Substitutions in a minibinder against N-acetyl-gamma-glutamyl-phosphate reductase

We start with a three-helix, 63-residue minibinder that lays its second helix against a bacterial N-acetyl-gamma-glutamyl-phosphate reductase. Every structure and binding effect described here is computed, not measured.

Target sequence: MSERKARVKVGVVGATGYTGAELVRLLSSHPRVELTMLVSRTESGKSLAEVLPHLGGIDLPPLSTLDMERLASECEVVFLAGETGFAMEHAPVLLKTGVPEFAFPGYPAGSEKKILPSWSEKKILQVIDLSADFRLRDPALFQEWYGMPHRAPELLREALYGLPELTPPDAYRYARLIANPGCYPTASALALAPLLSADLVDSECIVIDAKSGVSGAGRSRVSVEYLFTELDENFKPYAVERHRHTPEIEQTLSGIAHQTVRVRFTPHLVPMRRGILCTTYARLRQPVAISDLHALYTTFYGDQPFVWVRPLGDFPATRDVYGSNRCDIGLTIDARTQMAVVISAIDNLVKGAAGQAIQNFNLLMGWEPTLGLPMAGIAP

Starting binder: MTLEEILKAANEYFLELKKDYDVETAQNNAIRYLFINYNSGEITYKEIEELQRKVDKFVEENS

Predicted starting complex, target first:
């Protein structure tokens, strides 16, 4: 049973970006949260309403500068919604990382030799990182795809990749650092996990055609490419040859499949504010009845409140999940080509980012995953 | 590391910690060691369930 508290003190770093603002919006109505610190490097000293009027009239602390000592003293949980590189620099300080006193095979040599007391006896700040800094387990892979060395490789061993529907529940009991999944990896992994878990498909013949609203690029991106006249009525692929989410998708799916998974991931920019639609194709190893595949998916996600496996013949659209923490899945089999076709839809700022982080927060606290999160979307 | 090696390390960690800490603290840190190996990809979800049961049993037998 989770402990019931009046409210948990929460800080949000990067509060004025799209993801940070969405975190604040959702957390401000969360029944167990007290927002104590909202950090913005560029807008400190202002009220949040001055920067983001849709959050006006809500009783929120003013925007402040980054202050690690204040975060540690005034917050029990900190959400990091910053740029790549921020969390790997600052999370070690926030967590005051301890390692076991004696070496086990695989532990870093020369680390500070102090165990942590029971979590229940010493309040240890927990961190939920919405950036990519702690998602990839291999620091060499991080350097290859992100173009910088990992500055906290020893902390990678402690980071829990927090895709809740695919994570052992007990892992949250022992975690203090969550690597929140990317938006495309969320939609892709949820679409494909049952197929790979059951070893039904060729793990080297998977295609992911992904479509995303423009908010996925972030609030601070200013370029000709994002002018209204360039985005409106314009549908185009981007990062076709190389996208940073490819290794994250492959890592996640390889873990589910217990073998190497390779994906052809092709993202597209769609003229909408929010939403991701992923169409995935995977070659079946043997014929599978569509009713058996549907039953596999409904069983796999049966206890997961945010994943809805649509009835056969019914496929999701981004409007169906707009503003919600849902992932809707529709599936079919093309017997002529022996392809499983699985389509998922999410709101990229909710289930794909801020909502996912709050779902992870609920699980860290031992609460119901749905607490404070929208189950139903906004339509139209 | 093999599953047997990981289990042995977790149990040895429990015994070492028990010298200075209560059983609950020692057990929690031994289980945390298992989840560090899960988080890093050294063991699978199914394997960690099995290892956790074995650590729990070892703790009962040595408490």
């Amino acid at each position: 049973m989770s402990e019931r508290k009046a409210r948990v003190k929460v800080g949000v770093v990067g509060a004025t970006g799209y993801t940070g603002a969405e975190l604040v919006r959702l957390l401000s109505s969360h029944p167990r949260v007290e927002l104590t610190m909202l950090v913005s490097r560029t807008e400190s000293g202002k009220s949040l309403a001055e920067v983001l009027p849709h959050l006006g009239g809500i009783d929120l602390p003013p925007l402040s500068t980054l202050d690690m000592e204040r975060l540690a003293s005034e917050c029990e949980v900190v959400f990091l919604a910053g740029e790549t590189g921020f969390a790997m620099e600052h999370a070690p300080v926030l967590l005051k990382t301890g390692v076991p006193e004696f070496a086990f095979p695989g532990y870093p040599a020369g680390s500070e030799k102090k165990i942590l007391p029971s979590w229940s006896e010493k309040k240890i700040l927990q961190v939920i990182d919405l950036s990519a800094d702690f998602r990839l387990r291999d620091p060499a892979l991080f350097q290859e795809w992100y173009g910088m060395p990992h500055r906290a490789p020893e902390l990678l061993r402690e980071a829990l990749y927090g895709l809740p529907e695919l994570t052992p529940p007990d892992a949250y009991r022992y975690a203090r650092l969550i690597a929140n999944p990317g938006c495309y990896p969320t939609a892709s992994a949820l679409a494909l996990a049952p197929l790979l878990s059951a070893d039904l498909v060729d793990s080297e013949c998977i295609v992911i055609d992904a479509k995303s609203g423009v908010s996925g690029a972030g609030r601070s991106r200013v370029s000709v490419e994002y002018l209204f006249t360039e985005l409106d009525e314009n549908f185009k692929p981007y990062a076709v040859e190389r996208h940073r989410h490819t290794p994250e998708i492959e890592q996640t799916l390889s873990g589910i499949a217990h073998q190497t998974v390779r994906v052809r991931f092709t993202p597209h920019l769609v003229p909408m504010r929010r939403g991701i639609l992923c169409t995935t194709y995977a070659r079946l190893r043997q014929p599978v009845a569509i009713s058996d595949l549907h039953a596999l998916y409904t069983t796999f996600y049966g206890d997961q409140p945010f994943v809805w496996v649509r009835p056969l013949g019914d496929f999701p659209a981004t409007r169906d999940v707009y503003g919600s923490n849902r992932c809707d899945i529709g599936l079919t089999i093309d017997a002529r080509t022996q392809m499983a076709v699985v389509i998922s839809a999410i709101d990229n700022l909710v289930k794909g980012a801020a909502g996912q982080a709050i779902q992870n927060f609920n699980l860290l606290m031992g609460w119901e995953p749905t607490l404070g999160l929208p189950m139903a979307g906004i339509a139209p | 590391m093999t599953l047997e090696e990981i289990l042995k390390a977790a149990n040895e960690y429990f015994l070492e910690l028990k010298k200075d800490y209560d059983v609950e603290t020692a057990q929690n840190n031994a289980i945390r060691y298992l989840f560090i190996n899960y988080n890093s990809g050294e063991i699978t979800y199914k394997e960690i369930e099995e290892l956790q049961r074995k650590v729990d049993k070892f703790v009962e037998e040595n408490s």

On binder helix 2, I31 and F35 meet target Y174, R32 forms a salt bridge with target E158, and N39 hydrogen-bonds to target R137 and E158. Helix 1 leans on target F102, F104 and I115, while binder T44 and Y45 reach target H258 and P168, respectively. Throughout, residues numbered 100 or higher are the target's. Each mutant is made from the best design so far, the template, and compared with it.

1. How does I31N/N37D compare with the template in predicted affinity? It matches closely, so the template stays. N31 still rests on target Y174, and D37 turns a glancing contact with target R157 into a salt bridge. The new charge pair may be worth little, or it may offset the cost of a more polar residue at 31.

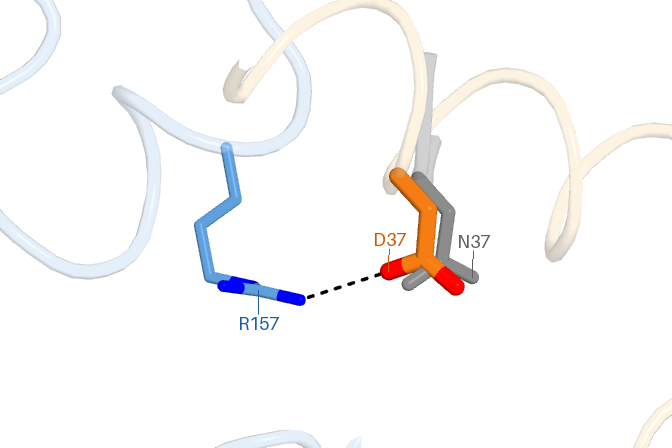
N37D beside target R157, with the old side chain in gray, the new one in orange and the target in blue. These views use one predicted model apiece and draw its polar contacts as dashes; the text goes by what most predictions agree on, which may be fewer bonds.

2. Is Y13E/Q52E expected to raise or lower affinity? Neither, and we keep the template. Y13, on helix 1, lies against target F102, F104 and I115, while Q52, on helix 3, grazes D170 and Y174. The mutant cannot be placed reliably, so we cannot say what either glutamate does, and the tie deserves caution.

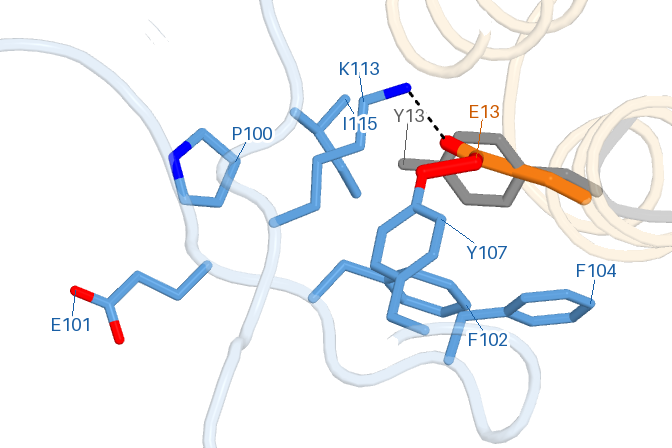
Y13E with target P100, E101, F102, F104, Y107, K113 and I115.

3. What does M1V/F35K do to predicted binding? It impairs it and is set aside. M1 has no lasting target contact, whereas F35 covers target D170, A171 and Y174. Trading that ring for a charged, flexible lysine is the likelier cause, though the substitutions come together and the mutant's pose is uncertain.

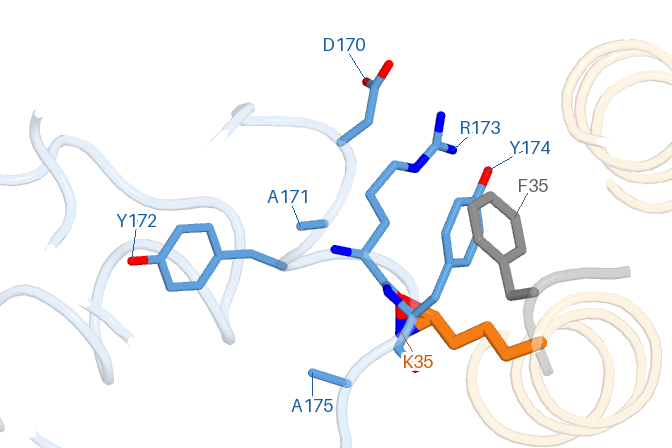
F35K with target residues D170 through A175.

4. Where does Y33F/G41E stand against the template in modelled affinity? It falls short. Y33, on helix 2, touches target F104, and loop residue G41 skims R137. The mutant removes a hydroxyl from one and backbone freedom from the other. Either might matter, but we have no dependable pose to consult.

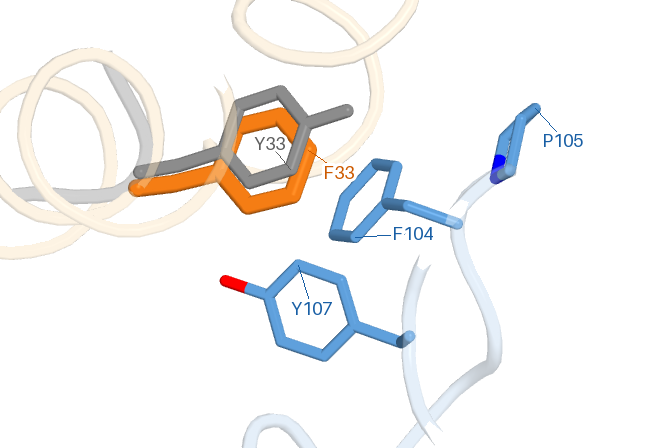
Y33F laid onto the template's pose, with target F104, P105 and Y107.

5. Should we expect Y45F/Q52E to enhance or reduce affinity? Neither is predicted, so the template stands. On helix 3, F45 keeps tyrosine's contact with target P168 and adds D170 and A171, while E52 forms a salt bridge with R173. Other contacts rearrange, with binder F35 losing D170 and T44 losing H258, so gains and losses may cancel.

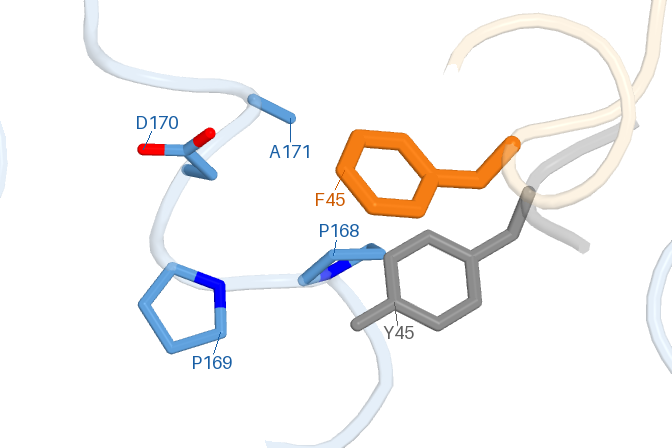
Y45F with target P168, P169, D170 and A171.

6. And N28F, what does it do to binding? It is predicted to improve it greatly, and this mutant becomes the template. N28, on helix 2, hardly reaches target Y174, but F28 settles against S118, W119 and Y174. This substitution stands alone and earns the credit, probably because a broad nonpolar ring suits two aromatic neighbours better than a small amide does.

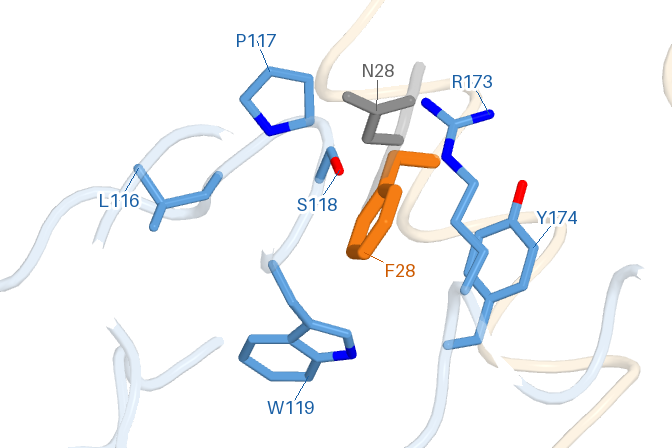
N28F with target L116, P117, S118, W119, R173 and Y174.

7. How does T44S measure up in computed affinity? It is about level with the template and is not kept. Threonine and serine both rest on target H258 from the loop before helix 3, suggesting that threonine's methyl group contributes little.

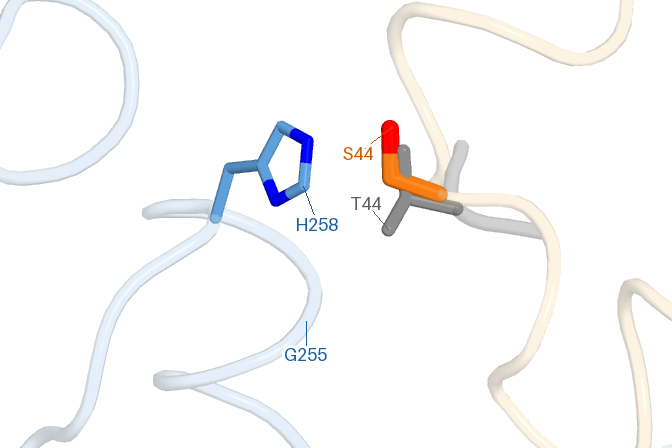
T44S with target G255 and H258.

8. Is Y45F alone expected to strengthen or weaken binding? Neither, and tyrosine stays. In the current template Y45 nestles among target L166, T167, P168 and I256, and phenylalanine keeps the same partners. The ring appears to do the work, with no need for the hydroxyl.

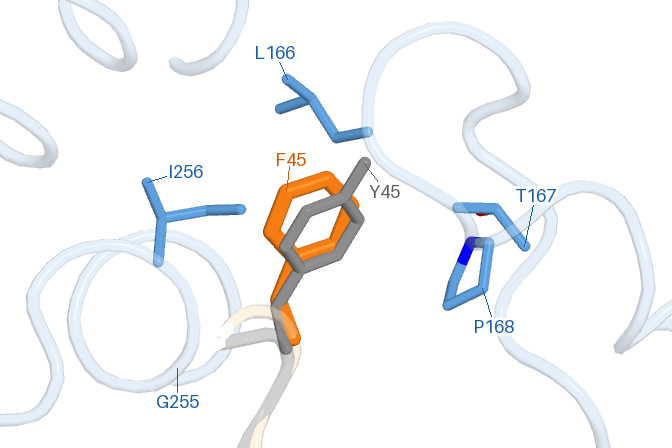
Y45F with target L166, T167, P168, G255 and I256.

9. What becomes of predicted binding with R32E/E47L? It is severely impaired, so the template remains. R32 lies against target W119 and Y174 and pairs with E158, although positive R176 is also close. E47, on helix 3, only brushes H258. Reversing the charge at 32 plausibly turns attraction to E158 into repulsion, but the mutant has no trustworthy pose, and E47L may contribute.

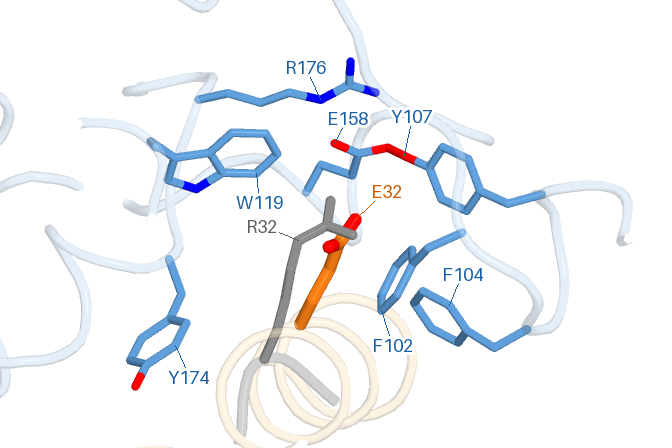
R32E laid onto the template's pose, with target residues including W119, E158, Y174 and R176.

10. How does E24D/F35Y compare in predicted affinity? It outperforms the template and replaces it. Neither acid at 24, early in helix 2, holds a steady target contact. Y35 covers target D170, A171 and Y174 just as phenylalanine does, and binder F28 loses touch with S118. A hydroxyl might suit this partly polar patch, but the contacts do not explain the gain or assign it to either substitution.

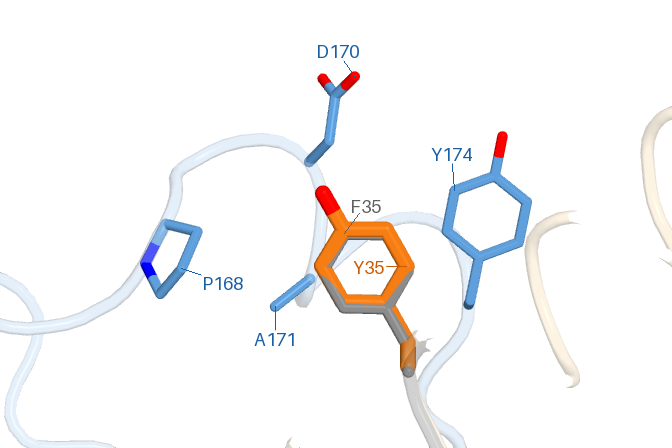
F35Y with target P168, D170, A171 and Y174.

11. Is Y13K/D56E expected to enhance or reduce affinity? It is expected to enhance it, and both substitutions carry forward. K13 gives up tyrosine's contact with target F104 and its hydrogen bond to the A103 backbone. Position 56 on helix 3, previously clear of the target, now puts a negative charge near D170. The binder shifts and sheds further contacts with I115, P105 and F104. None of this accounts for the improvement.

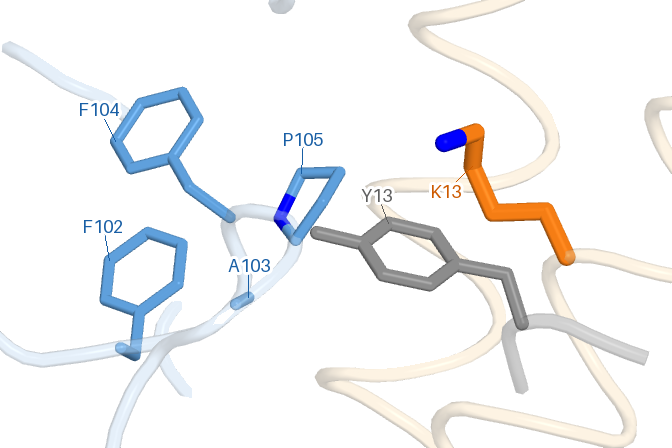
Y13K with target F102, A103, F104 and P105.

12. Y38W/I48W, then: any effect on binding? Essentially none is predicted, and neither is kept. On helix 2, W38 retains target L160 and P168 and adds A171. On helix 3, W48 exchanges isoleucine's contact with P168 for D170, A171 and Y174. The binder moves, its Y35 gaining a hydrogen bond to the E158 backbone as T44 loses one to H258. The added bulk seems merely to redistribute contacts.

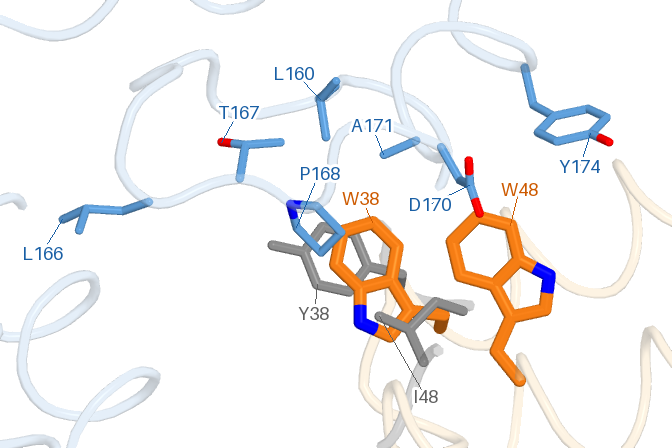
Y38W/I48W with target L160, L166, T167, P168, D170, A171 and Y174.

13. How does F28D/K46A fare against the template in modelled affinity? It falls short and is dropped. In a shifted pose, D28 touches target S118 and Y174 and hydrogen-bonds to the W119 backbone, but the aromatic packing is gone. On helix 3, A46 loses lysine's hydrogen bond to the target S197 backbone. N28F makes us suspect the missing ring, though both losses may count.

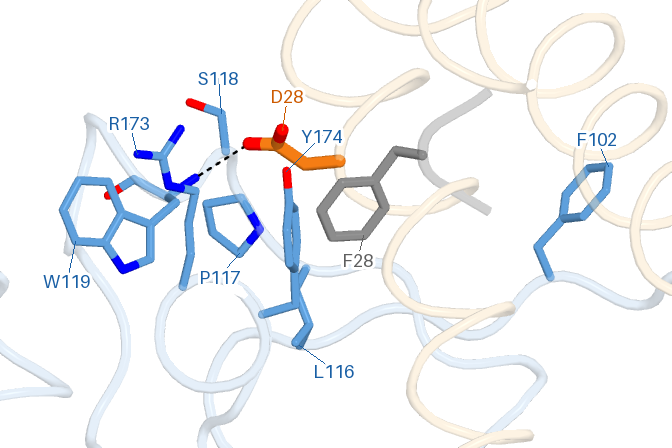
F28D with target residues including S118, W119, R173 and Y174.

14. Would we expect D20E/R32M to raise or lower affinity? It is predicted to lower it sharply, and the template holds. Position 20, on helix 1, loses only a faint contact with target A109. M32 still lies on Y174 but cannot form the salt bridge to E158, and the pose shifts. Alongside the R32E mutant, this suggests that packing at 32 is not enough without the positive charge.

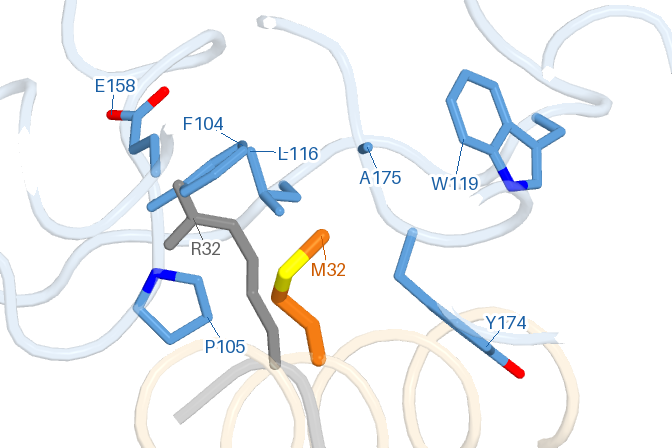
R32M with target residues including W119, E158 and Y174.

15. What about R32N/K46R and binding? The prediction is that it suffers, so neither substitution is adopted. R46 preserves lysine's hydrogen bond to the target S197 backbone and leans on H258. Short, neutral N32 loses the E158 salt bridge and scarcely reaches W119 or Y174. Position 32 is again the likelier cause, though it does not change alone.

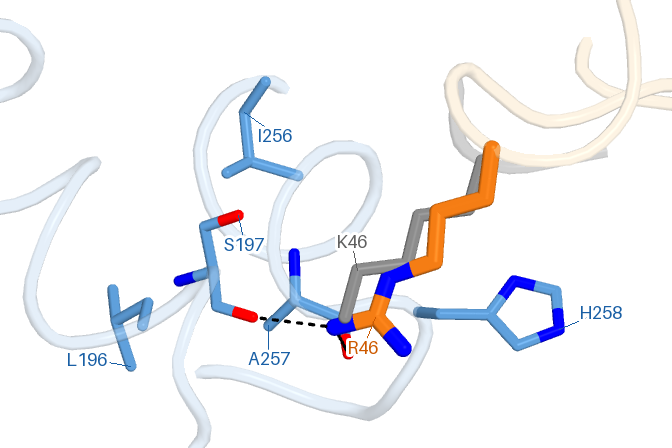
K46R with target L196, S197, I256, A257 and H258.

16. How does D22M/N37W compare in computed affinity? It trails the template, which we keep. Loop residue D22 sits against target K113, a contact that methionine loses, and W37 finds no steady partner where asparagine grazes R157. Binder T44 also loses its hydrogen bond to H258, while Y45 and I48 part from I256 and P168, respectively. These scattered losses may explain the decline.

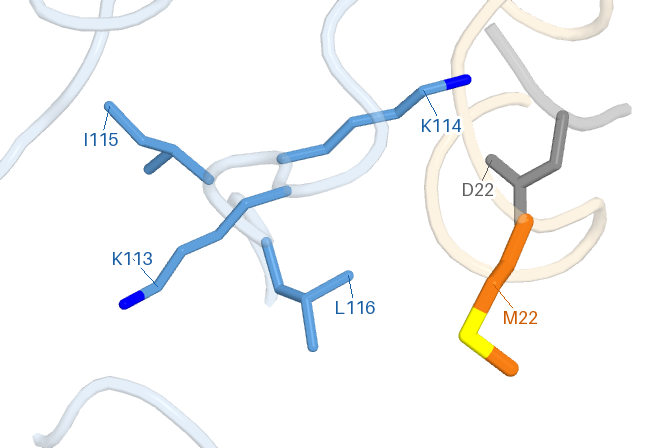
D22M with target K113, K114, I115 and L116.

The best design overall carries Y13K/E24D/N28F/F35Y/D56E. It is predicted to bind far better than the start, and its interface is modelled with confidence.

Final binder: MTLEEILKAANEKFLELKKDYDVDTAQFNAIRYLYINYNSGEITYKEIEELQRKVEKFVEENS

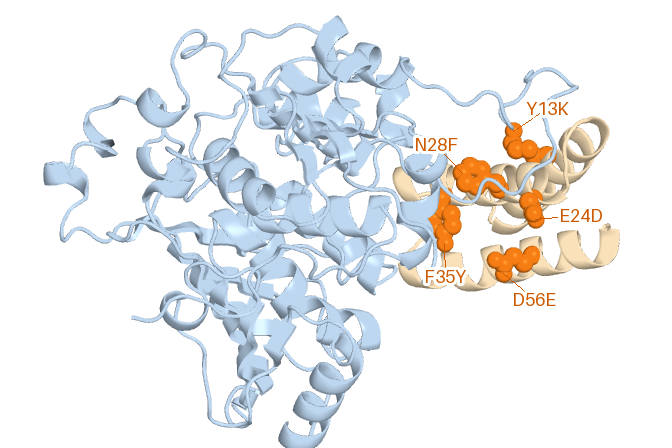
The whole final complex, with the target in pale blue, the binder in pale orange and side chains that differ from the start as orange spheres.

So what does this target want? The predictions favor an interface carried by binder helix 2. The clearest preference is for an aromatic ring at 28, against target W119 and Y174. Next comes arginine at 32, paired with target E158: every mutant lacking it fares worse, although each carries a second substitution. At 35 the predictions favor a ring over target D170, A171 and Y174, with tyrosine in the best design.

Around this core, binder Y38 and N39 meet target L160, while T44, Y45 and K46 extend the interface to H258, P168 and S197. Here the predictions are more tolerant, accepting serine at 44 and phenylalanine at 45, and helix 1 appears not to need its ring at 13. They give no clear reward to mutants with extra bulk at 38 and 48, or with new salt bridges from 37 or 52. They disfavor mutants that put a charge in place of the ring at 28 or 35, that lose the arginine at 32, or that add greasy side chains at 22 and 37 with no steady partner on the target.